The target is a thioesterase from Oceanospirillales, and the chain shown may be only one domain of it. The binder is a nanobody, a single antibody domain that reaches its target mainly through three loops, CDR1, CDR2 and CDR3. Every structure and every verdict on binding below is a prediction from modelled interfaces, not a measurement.

Target sequence: MQNHEIDHYGHVNNGVYLDWLQQTGWAHVCQLGLSLELYQQLDRALVVHRHELDYLAPAYKDDALVMATWLVKFDRLSVFRCFQLQRLSDRKTLFRAYSHYVCTRMSNGKACRLPQEFLAAYRQASEV

Starting nanobody: EVQLVESGGGLVQAGGSLRLSCVASGIKMGAGGTAWYRQPPGNERDWVATIVFQENYYADSVKGRFTVSRDNAKNTLYLQMNSLEPEDTATYYCWDFRNEIWGQGTLVTVSS

Here is the predicted structure of the unmutated complex.
């Protein structure tokens, strides 16, 4: 976990959390086997429709932090994902996000159905 | 039911090794990150190690001696503890960041 950007008050800058959640979400889908090459082969992209962000407590220089992410739900067009940032020392939740992604064709940007390859990976990630 | 169950604790001589396991049921260990904490007798729970995706982080007191790993297929978190010292004596707990739950703990006693 890295945090190199501190605001005027000695707190982690709120804008940095968006960078972290994008990196974390991408790391998760790559772990599921959904590579950039597969997105390109299938002519698909997941485009952010909406982020809902909760800034619950400040993070400070030298805090050890971890960001968790998981899929909440998905249907034929959409994926919903949660993010949660916690401090390791006390497990306090500092930031939470709920994000809505819409599947589009990479070639023309129009909404389209999630391919079965993605749905299979998402189901497997959600199974016990 | 969501559960984390630790095992592998026991009595070991200083300088020895143990491998702890934490098996999850009712949840999937994954991108959310999982960690080991320990509670020495009469003290608070202290962070030991964390694994998120393929990155591992360690408390200074255990660096070089402990290794955290995860087998996603077995839904199991491991802690390999080498070069054990008496101050490593504690009940070891696993923690899942997504579900914010603890396991029941496994006691490790390191004798001098």
């Amino acid at each position: 976990m890295q945090n190199h950007e501190i605001d005027h008050y000695g707190h982690v800058n709120n804008g940095v959390y968006l960078d972290w959640l994008q990196q974390t979400g991408w790391a998760h889908v790559c772990q599921l086997g959904l590579s950039l090459e597969l997105y390109q082969q299938l002519d698909r992209a997941l485009v952010v429709h909406r982020h809902e962000l909760d800034y619950l407590a400040p993070a400070y220089k030298d805090d050890a932090l971890v960001m968790a992410t998981w899929l909440v739900k998905f249907d034929r067009l959409s994926v919903f994902r949660c993010f949660q940032l916690q401090r390791l020392s006390d497990r306090k939740t500092l930031f939470r996000a709920y994000s809505h992604y819409v599947c589009t064709r990479m070639s023309n940007g129009k909404a389209c159905r999630l391919p079965q390859e993605f749905l299979a990976a998402y189901r497997q990630a959600s199974e016990v | 039911e969501v559960q984390l169950v630790e095992s592998g604790g026991g009595l070991v001589q200083a300088g020895g090794s143990l491998r702890l396991s934490c098996v999850a049921s009712g949840i999937k260990m994954g991108a959310g990150g999982t960690a080991w904490y320990r509670q020495p007798p009469g003290n608070e729970r202290d962070w030991v190690a964390t694994i998120v995706f393929q990155e591992n982080y360690y408390a200074d007191s255990v660096k070089g001696r402990f290794t955290v790993s995860r087998d996603n297929a077995k839904n199991t978190l491991y802690l390999q503890m080498n070069s054990l010292e008496p101050e490593d004596t504690a009940t070891y707990y696993c923690w899942d960041f997504r579900n914010e739950i603890w396991g029941q703990g496994t006691l490790v006693t390191v004798s001098s």

Residues are numbered sequentially along each chain, not by an antibody scheme.

In the starting model, the nanobody sat across a surface built from helices and neighbouring strands of the target. Its CDR2 residue F53 lay among the target's helix residues T24, A27, H28 and Q31. CDR1 sat nearby, with A31 against the target's H28 and the side chain of K28 hydrogen-bonded to the backbone of Q124. CDR3 covered the strands: F97 met V66, Q86 and L88, R98 lay along W70, and E100 hydrogen-bonded to Q84 and Q86. Framework residues Y37, W47 and W102 closed the edge around the target's L88 and R91. This was the first working design, the one each new swap was built on until a better one replaced it.

The first round tested R98W, in CDR3. It was a much poorer predicted binder, so the working design stayed as it was. R98 had rested against the target's W70, whereas the model could not settle on a reliable placement for W98. Tryptophan is aromatic like W70, but it is bulkier than arginine and carries no positive charge; losing that charge may be part of the problem.

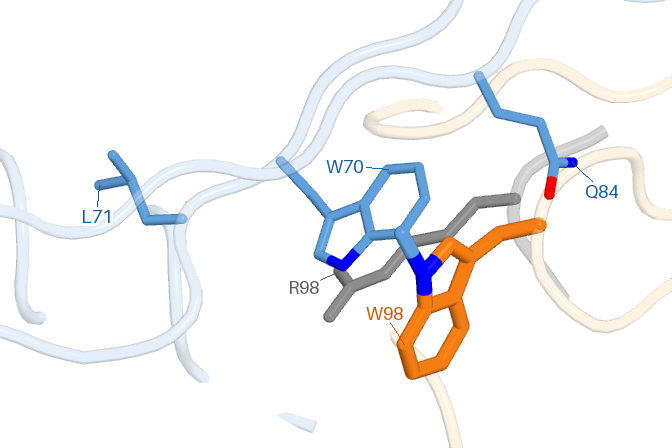
R98W in close-up, with the old side chain in gray, the new one in orange and the target's W70, L71 and Q84 in blue. Here and below, any dashes link polar atoms that lie close in one sampled model; a bond that most other predictions lack is treated as absent in the text.

The next round moved to the end of CDR2 with Y57Q. Predicted binding was improved, and Q57 was carried forward. Y57 had made no lasting contact with the target, while the side chain of Q57 hydrogen-bonded to the backbone of the target's L65. A plausible reason is that glutamine's polar amide suited this exposed stretch of backbone better than tyrosine's large ring.

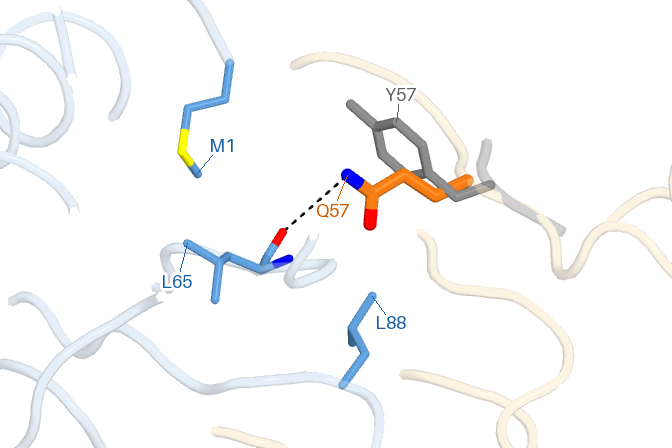
Y57Q in close-up, with the target's M1, L65 and L88.

Round three paired G30K in CDR1 with Q54V in CDR2. Together they were predicted to diminish binding, and neither was kept. K30 gained contact with the target's L32 and Q124, where G30 had no steady partner. Q54, however, had hydrogen-bonded to T24, and V54 only skimmed Q23, T24 and A27. Valine's side chain cannot form a hydrogen bond, so that loss may have mattered, but the pair does not show which swap was responsible.

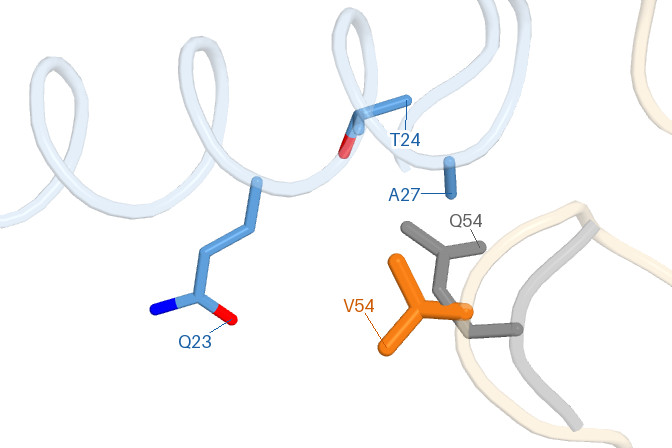
Q54V in close-up, with the target's Q23, T24 and A27.

Round four returned to CDR3 with R98F, a much poorer predicted binder than the working design, which therefore kept R98. F98 still lay against the target's W70, just as the arginine had, so contact with that ring was not enough by itself. The missing positive charge is again a reasonable suspect.

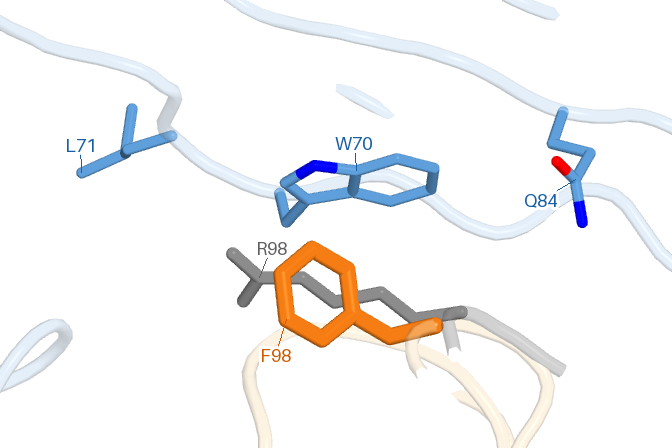
R98F in close-up, with the target's W70, L71 and Q84.

Round five combined four swaps: A31L and G33A in CDR1, Q54V in CDR2 and N99R in CDR3. Predicted binding was improved, and all four entered the working design. A31 had by now only grazed the target's T69 and W70, whereas L31 settled against Q31, L32 and A125. A33 brushed V66 and A68, V54 gave up the hydrogen bond to T24 for a glancing touch on Q31, and R99 found no steady partner. Elsewhere, W47 gained A64 and T50 gained L88, while F53 lost T69. Leucine's larger nonpolar surface may have helped beside L32 and A125, but the group cannot assign credit to any one swap.

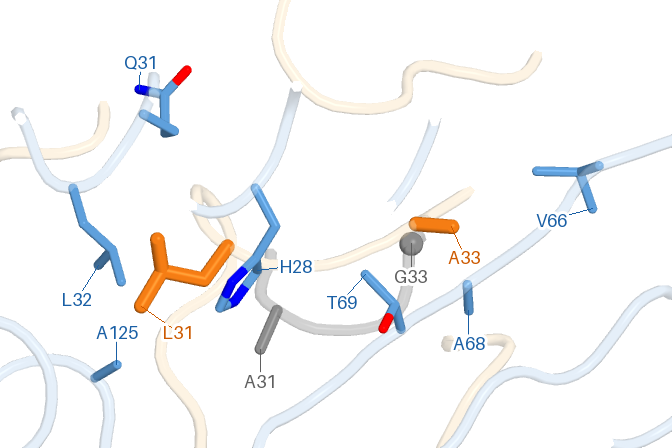
A31L and G33A in close-up, with the target's H28, Q31, L32, V66, A68, T69 and A125.

R99G came next, reversing none of the other changes. It was a poorer predicted binder, so R99 stayed. Neither R99 nor G99 held a steady contact, so nothing at the position itself explains the result. The differences lay elsewhere: L31 lost the target's Q31 and L32, and K28 exchanged its hydrogen bond to the Q124 backbone for contact with E127. F53 gained T24 and T69, but these gains did not rescue the prediction.

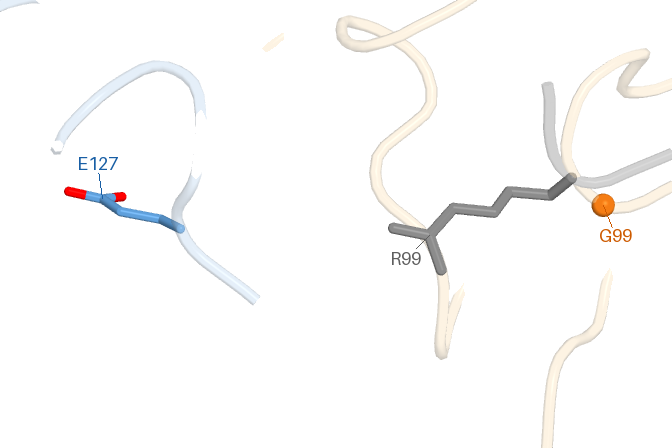
R99G in close-up, with the target's E127.

Round seven made four swaps at once: G26A, G30R and L31P in CDR1, and R98Y in CDR3. Predicted binding was reduced, and the working design was left alone. The whole nanobody shifted on the target. R30 now lay against W70, and Y98 touched both W70 and Q84, but P31 merely skimmed A68 and T69 where L31 had been well placed against Q31, L32 and A125. W47, T50 and V52 also lost contacts, with A64, L88 and V66 respectively. With four swaps and a changed pose, no single cause can be named.

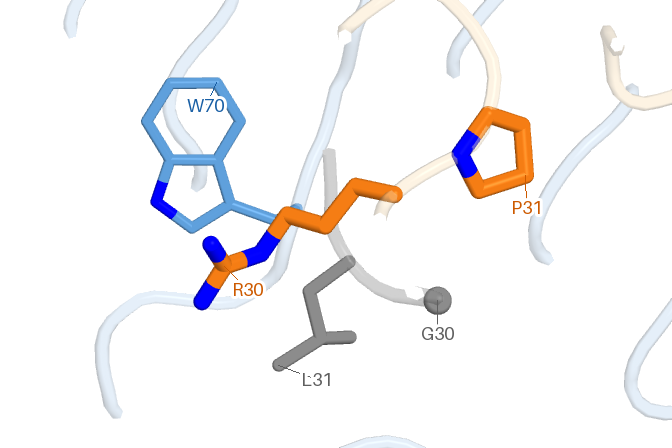
L31P and G30R in close-up beside the target's W70, with the old binder laid onto the new pose.

R98M, tested alone, was also predicted to diminish binding, and R98 remained. Like the arginine, M98 lay against the target's W70. Methionine is long and flexible but uncharged, which again fits a role for the positive charge. Some contacts also slipped elsewhere, as L31 lost Q31 and W47 lost A64.

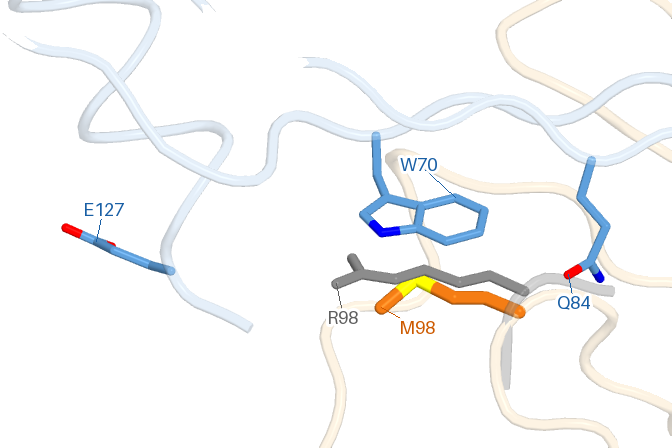
R98M in close-up, with the target's W70, Q84 and E127.

Round nine joined G30K in CDR1 to F97V in CDR3. The result was a better predicted binder, and both swaps were carried forward. V97 kept the target's V66 and Q86 and added A68, but gave up L88 and F97's backbone hydrogen bond to Q84. K30 did little more than graze Q31 and Q124. Around them, L31 gained H28, A33 gained a firmer contact with A68, and W95 hydrogen-bonded to Q86, although V52 lost V66 and E100 lost its bond to Q86. Valine is smaller than phenylalanine, which may have let the surroundings fit more closely, but the two swaps were not separated.

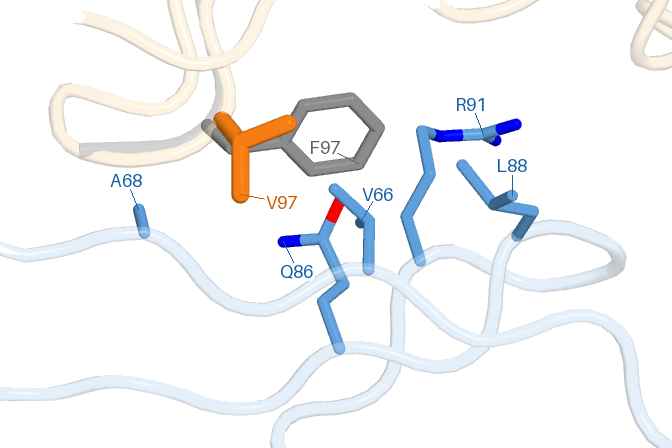
F97V in close-up, with the target's V66, A68, Q86, L88 and R91.

In round ten, L31T, F53L, Q57M and R98M were combined. Predicted binding was reduced, and none was kept. T31 held on to the target's H28 but lost L32 and A125. L53 kept all of F53's partners: A27, H28 and Q31. M57 rested against L88 in place of the hydrogen bond to the L65 backbone, and M98 stayed on W70. The smaller, more polar T31 and the lost bond at position 57 may both have contributed; the group cannot weigh them.

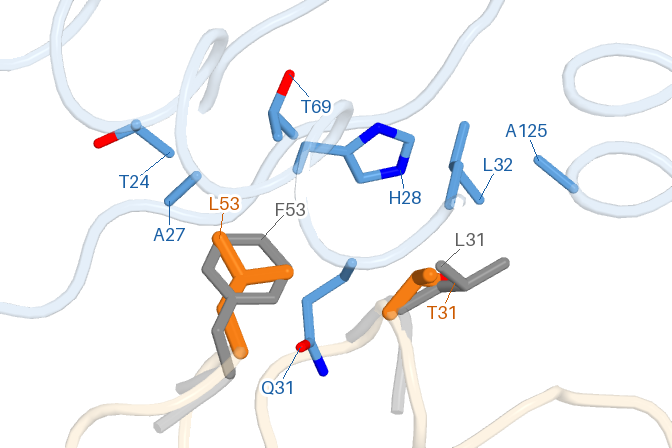
F53L and L31T in close-up, with the target's T24, A27, H28, Q31, L32, T69 and A125.

Round eleven brought together K30P, A33L, F53W and V97F. This was a much poorer predicted binder, and the working design did not change. Yet several contacts multiplied. W53 kept F53's partners, added T69 and formed hydrogen bonds with the backbone of T69 and with Q31. F97 regained L88 and made backbone hydrogen bonds to Q84 and Q86, and L33 stayed on A68. Against that, K28 lost its bond to the Q124 backbone, and L31 lost H28 and L32. Three of the swaps added bulk, so crowding is possible, but the contacts do not settle the matter.

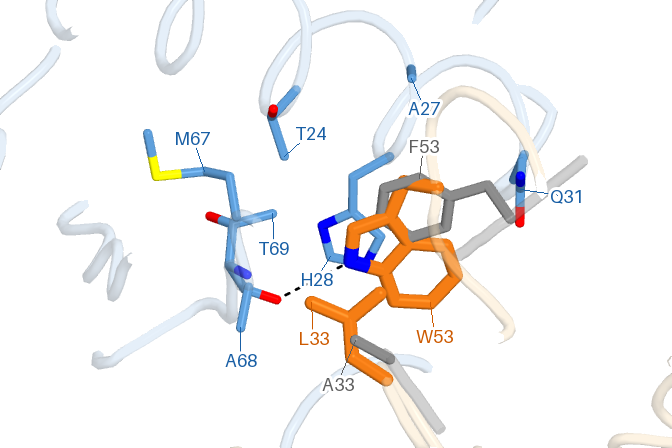
F53W and A33L in close-up, with the target's T24, A27, H28, Q31, M67, A68 and T69.

L31A then tested a single CDR1 position. It was a poorer predicted binder, so the leucine stayed. L31 had lain against the target's H28, L32 and A125; A31 only brushed H28, T69 and A125. Alanine probably offers too little nonpolar surface to fill that space. K28 also lost its bond to the Q124 backbone, while new contacts from F53 and E100 did not make up the difference.

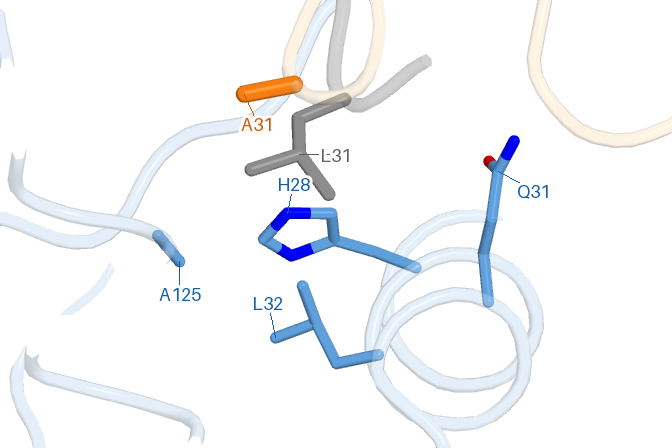
L31A in close-up, with the target's H28, Q31, L32 and A125.

M29L in CDR1 and E100Q in CDR3 were tried together, and predicted binding was essentially unchanged. The working design was retained. Neither residue 29 had a steady contact. E100 had hydrogen-bonded to the target's Q84, whereas Q100 just skimmed Q84, Q86 and T93. Several contacts from K28, L31 and T50 also disappeared, so the contacts do not explain why the prediction held level.

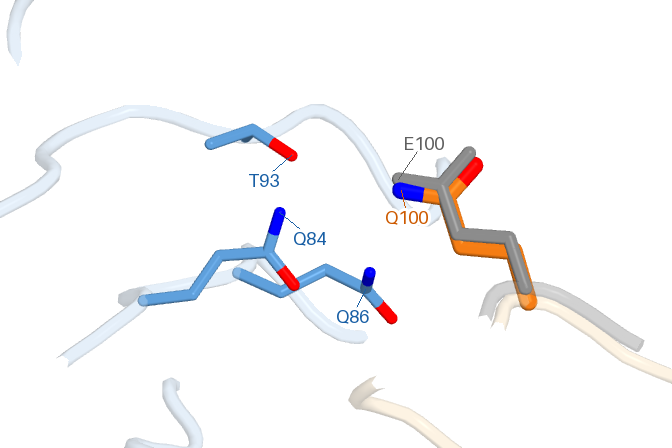
E100Q in close-up, with the target's Q84, Q86 and T93.

V52I and V54T, both in CDR2, also left predicted binding about where it was, and neither was adopted. I52 rested more firmly on the target's V66 than V52 had, while T54, like V54, only grazed Q31. A33 lost its contact with A68. The slightly larger isoleucine may have gained about as much as was lost nearby.

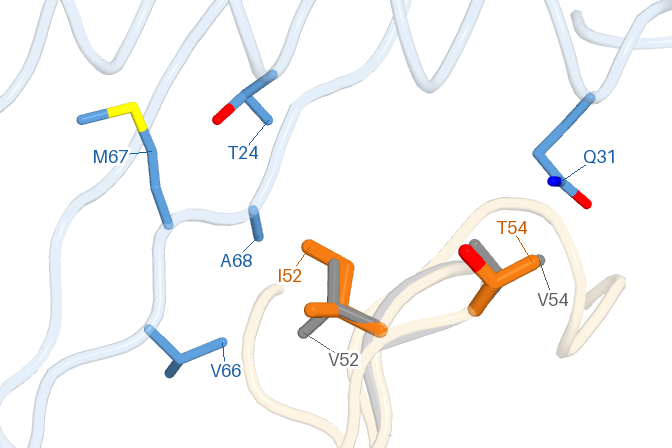
V52I and V54T in close-up, with the target's T24, Q31, V66, M67 and A68.

K28L, in CDR1, made no real difference to predicted binding, and K28 was retained. The lysine had hydrogen-bonded to the Q124 backbone and formed a salt bridge with the target's E127. L28 lost both but lay against V128. That nonpolar contact may have offset the lost polar ones.

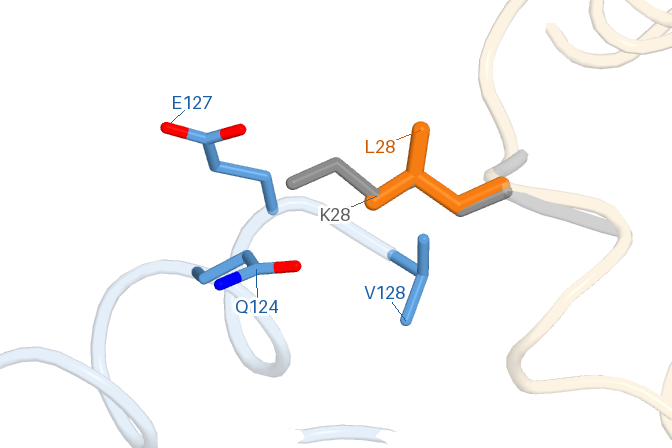
K28L in close-up, with the target's Q124, E127 and V128.

W95R, in CDR3, likewise came out level with the working design, which kept W95. R95 preserved the hydrogen bond to the target's Q86 and the contact with R91, despite placing like charges close together. Those surviving contacts may have balanced the repulsion. A33 lost A68 and E100 lost Q84, while V97 gained a backbone hydrogen bond to Q86.

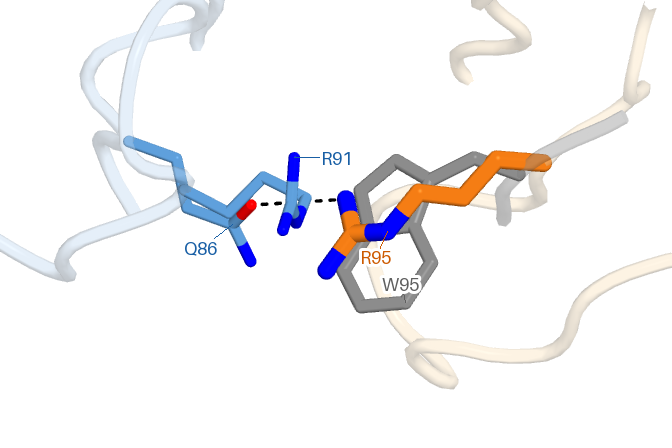
W95R in close-up, with the target's Q86 and R91.

The overall best was the design from round nine, a far better predicted binder than the starting one. It carried G30K, A31L, G33A, Q54V, Y57Q, F97V and N99R.

Final design: EVQLVESGGGLVQAGGSLRLSCVASGIKMKLGATAWYRQPPGNERDWVATIVFVENQYADSVKGRFTVSRDNAKNTLYLQMNSLEPEDTATYYCWDVRREIWGQGTLVTVSS

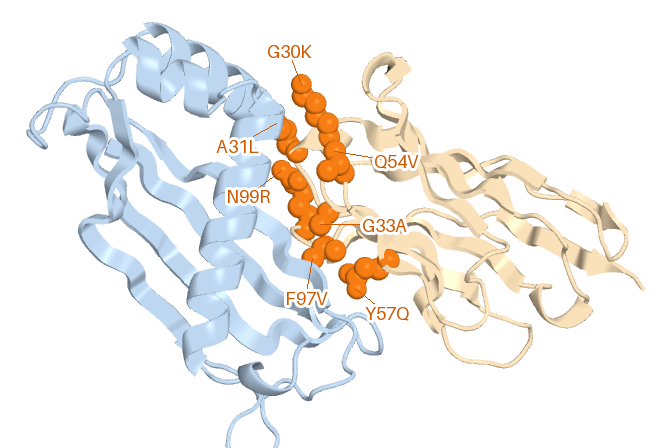
The whole final complex, with the target in pale blue, the binder in pale orange and the side chains that differ from the start as orange spheres.

For this target, the predictions favored a nonpolar side chain at binder position 31, large enough to cover H28, L32 and A125: leucine beat alanine when tested alone. They favored arginine at 98, beside W70. Tryptophan, phenylalanine and methionine each did worse there alone, so an uncharged replacement was a poor choice even when it kept the contact. Glutamine at 57, reaching the L65 backbone, was also supported by a single swap. R99 outperformed glycine, though the contacts do not say why.

Other lessons are less certain. Valine at 97 suited the patch around V66, A68 and Q86, but it arrived with K30, and the return to phenylalanine came in a group. F53 filled the space by A27, H28 and Q31; leucine and tryptophan appeared there only in losing groups. Positions 28 and 95 tolerated quite different side chains, and 52, 54 and 100 seemed tolerant in paired swaps. Framework residues Y37, W47 and W102 held the edge near L88 and R91 but were never varied. Above all, the predictions warned against counting contacts: extra bulk and extra hydrogen bonds in CDR2 and CDR3 could accompany a much poorer result.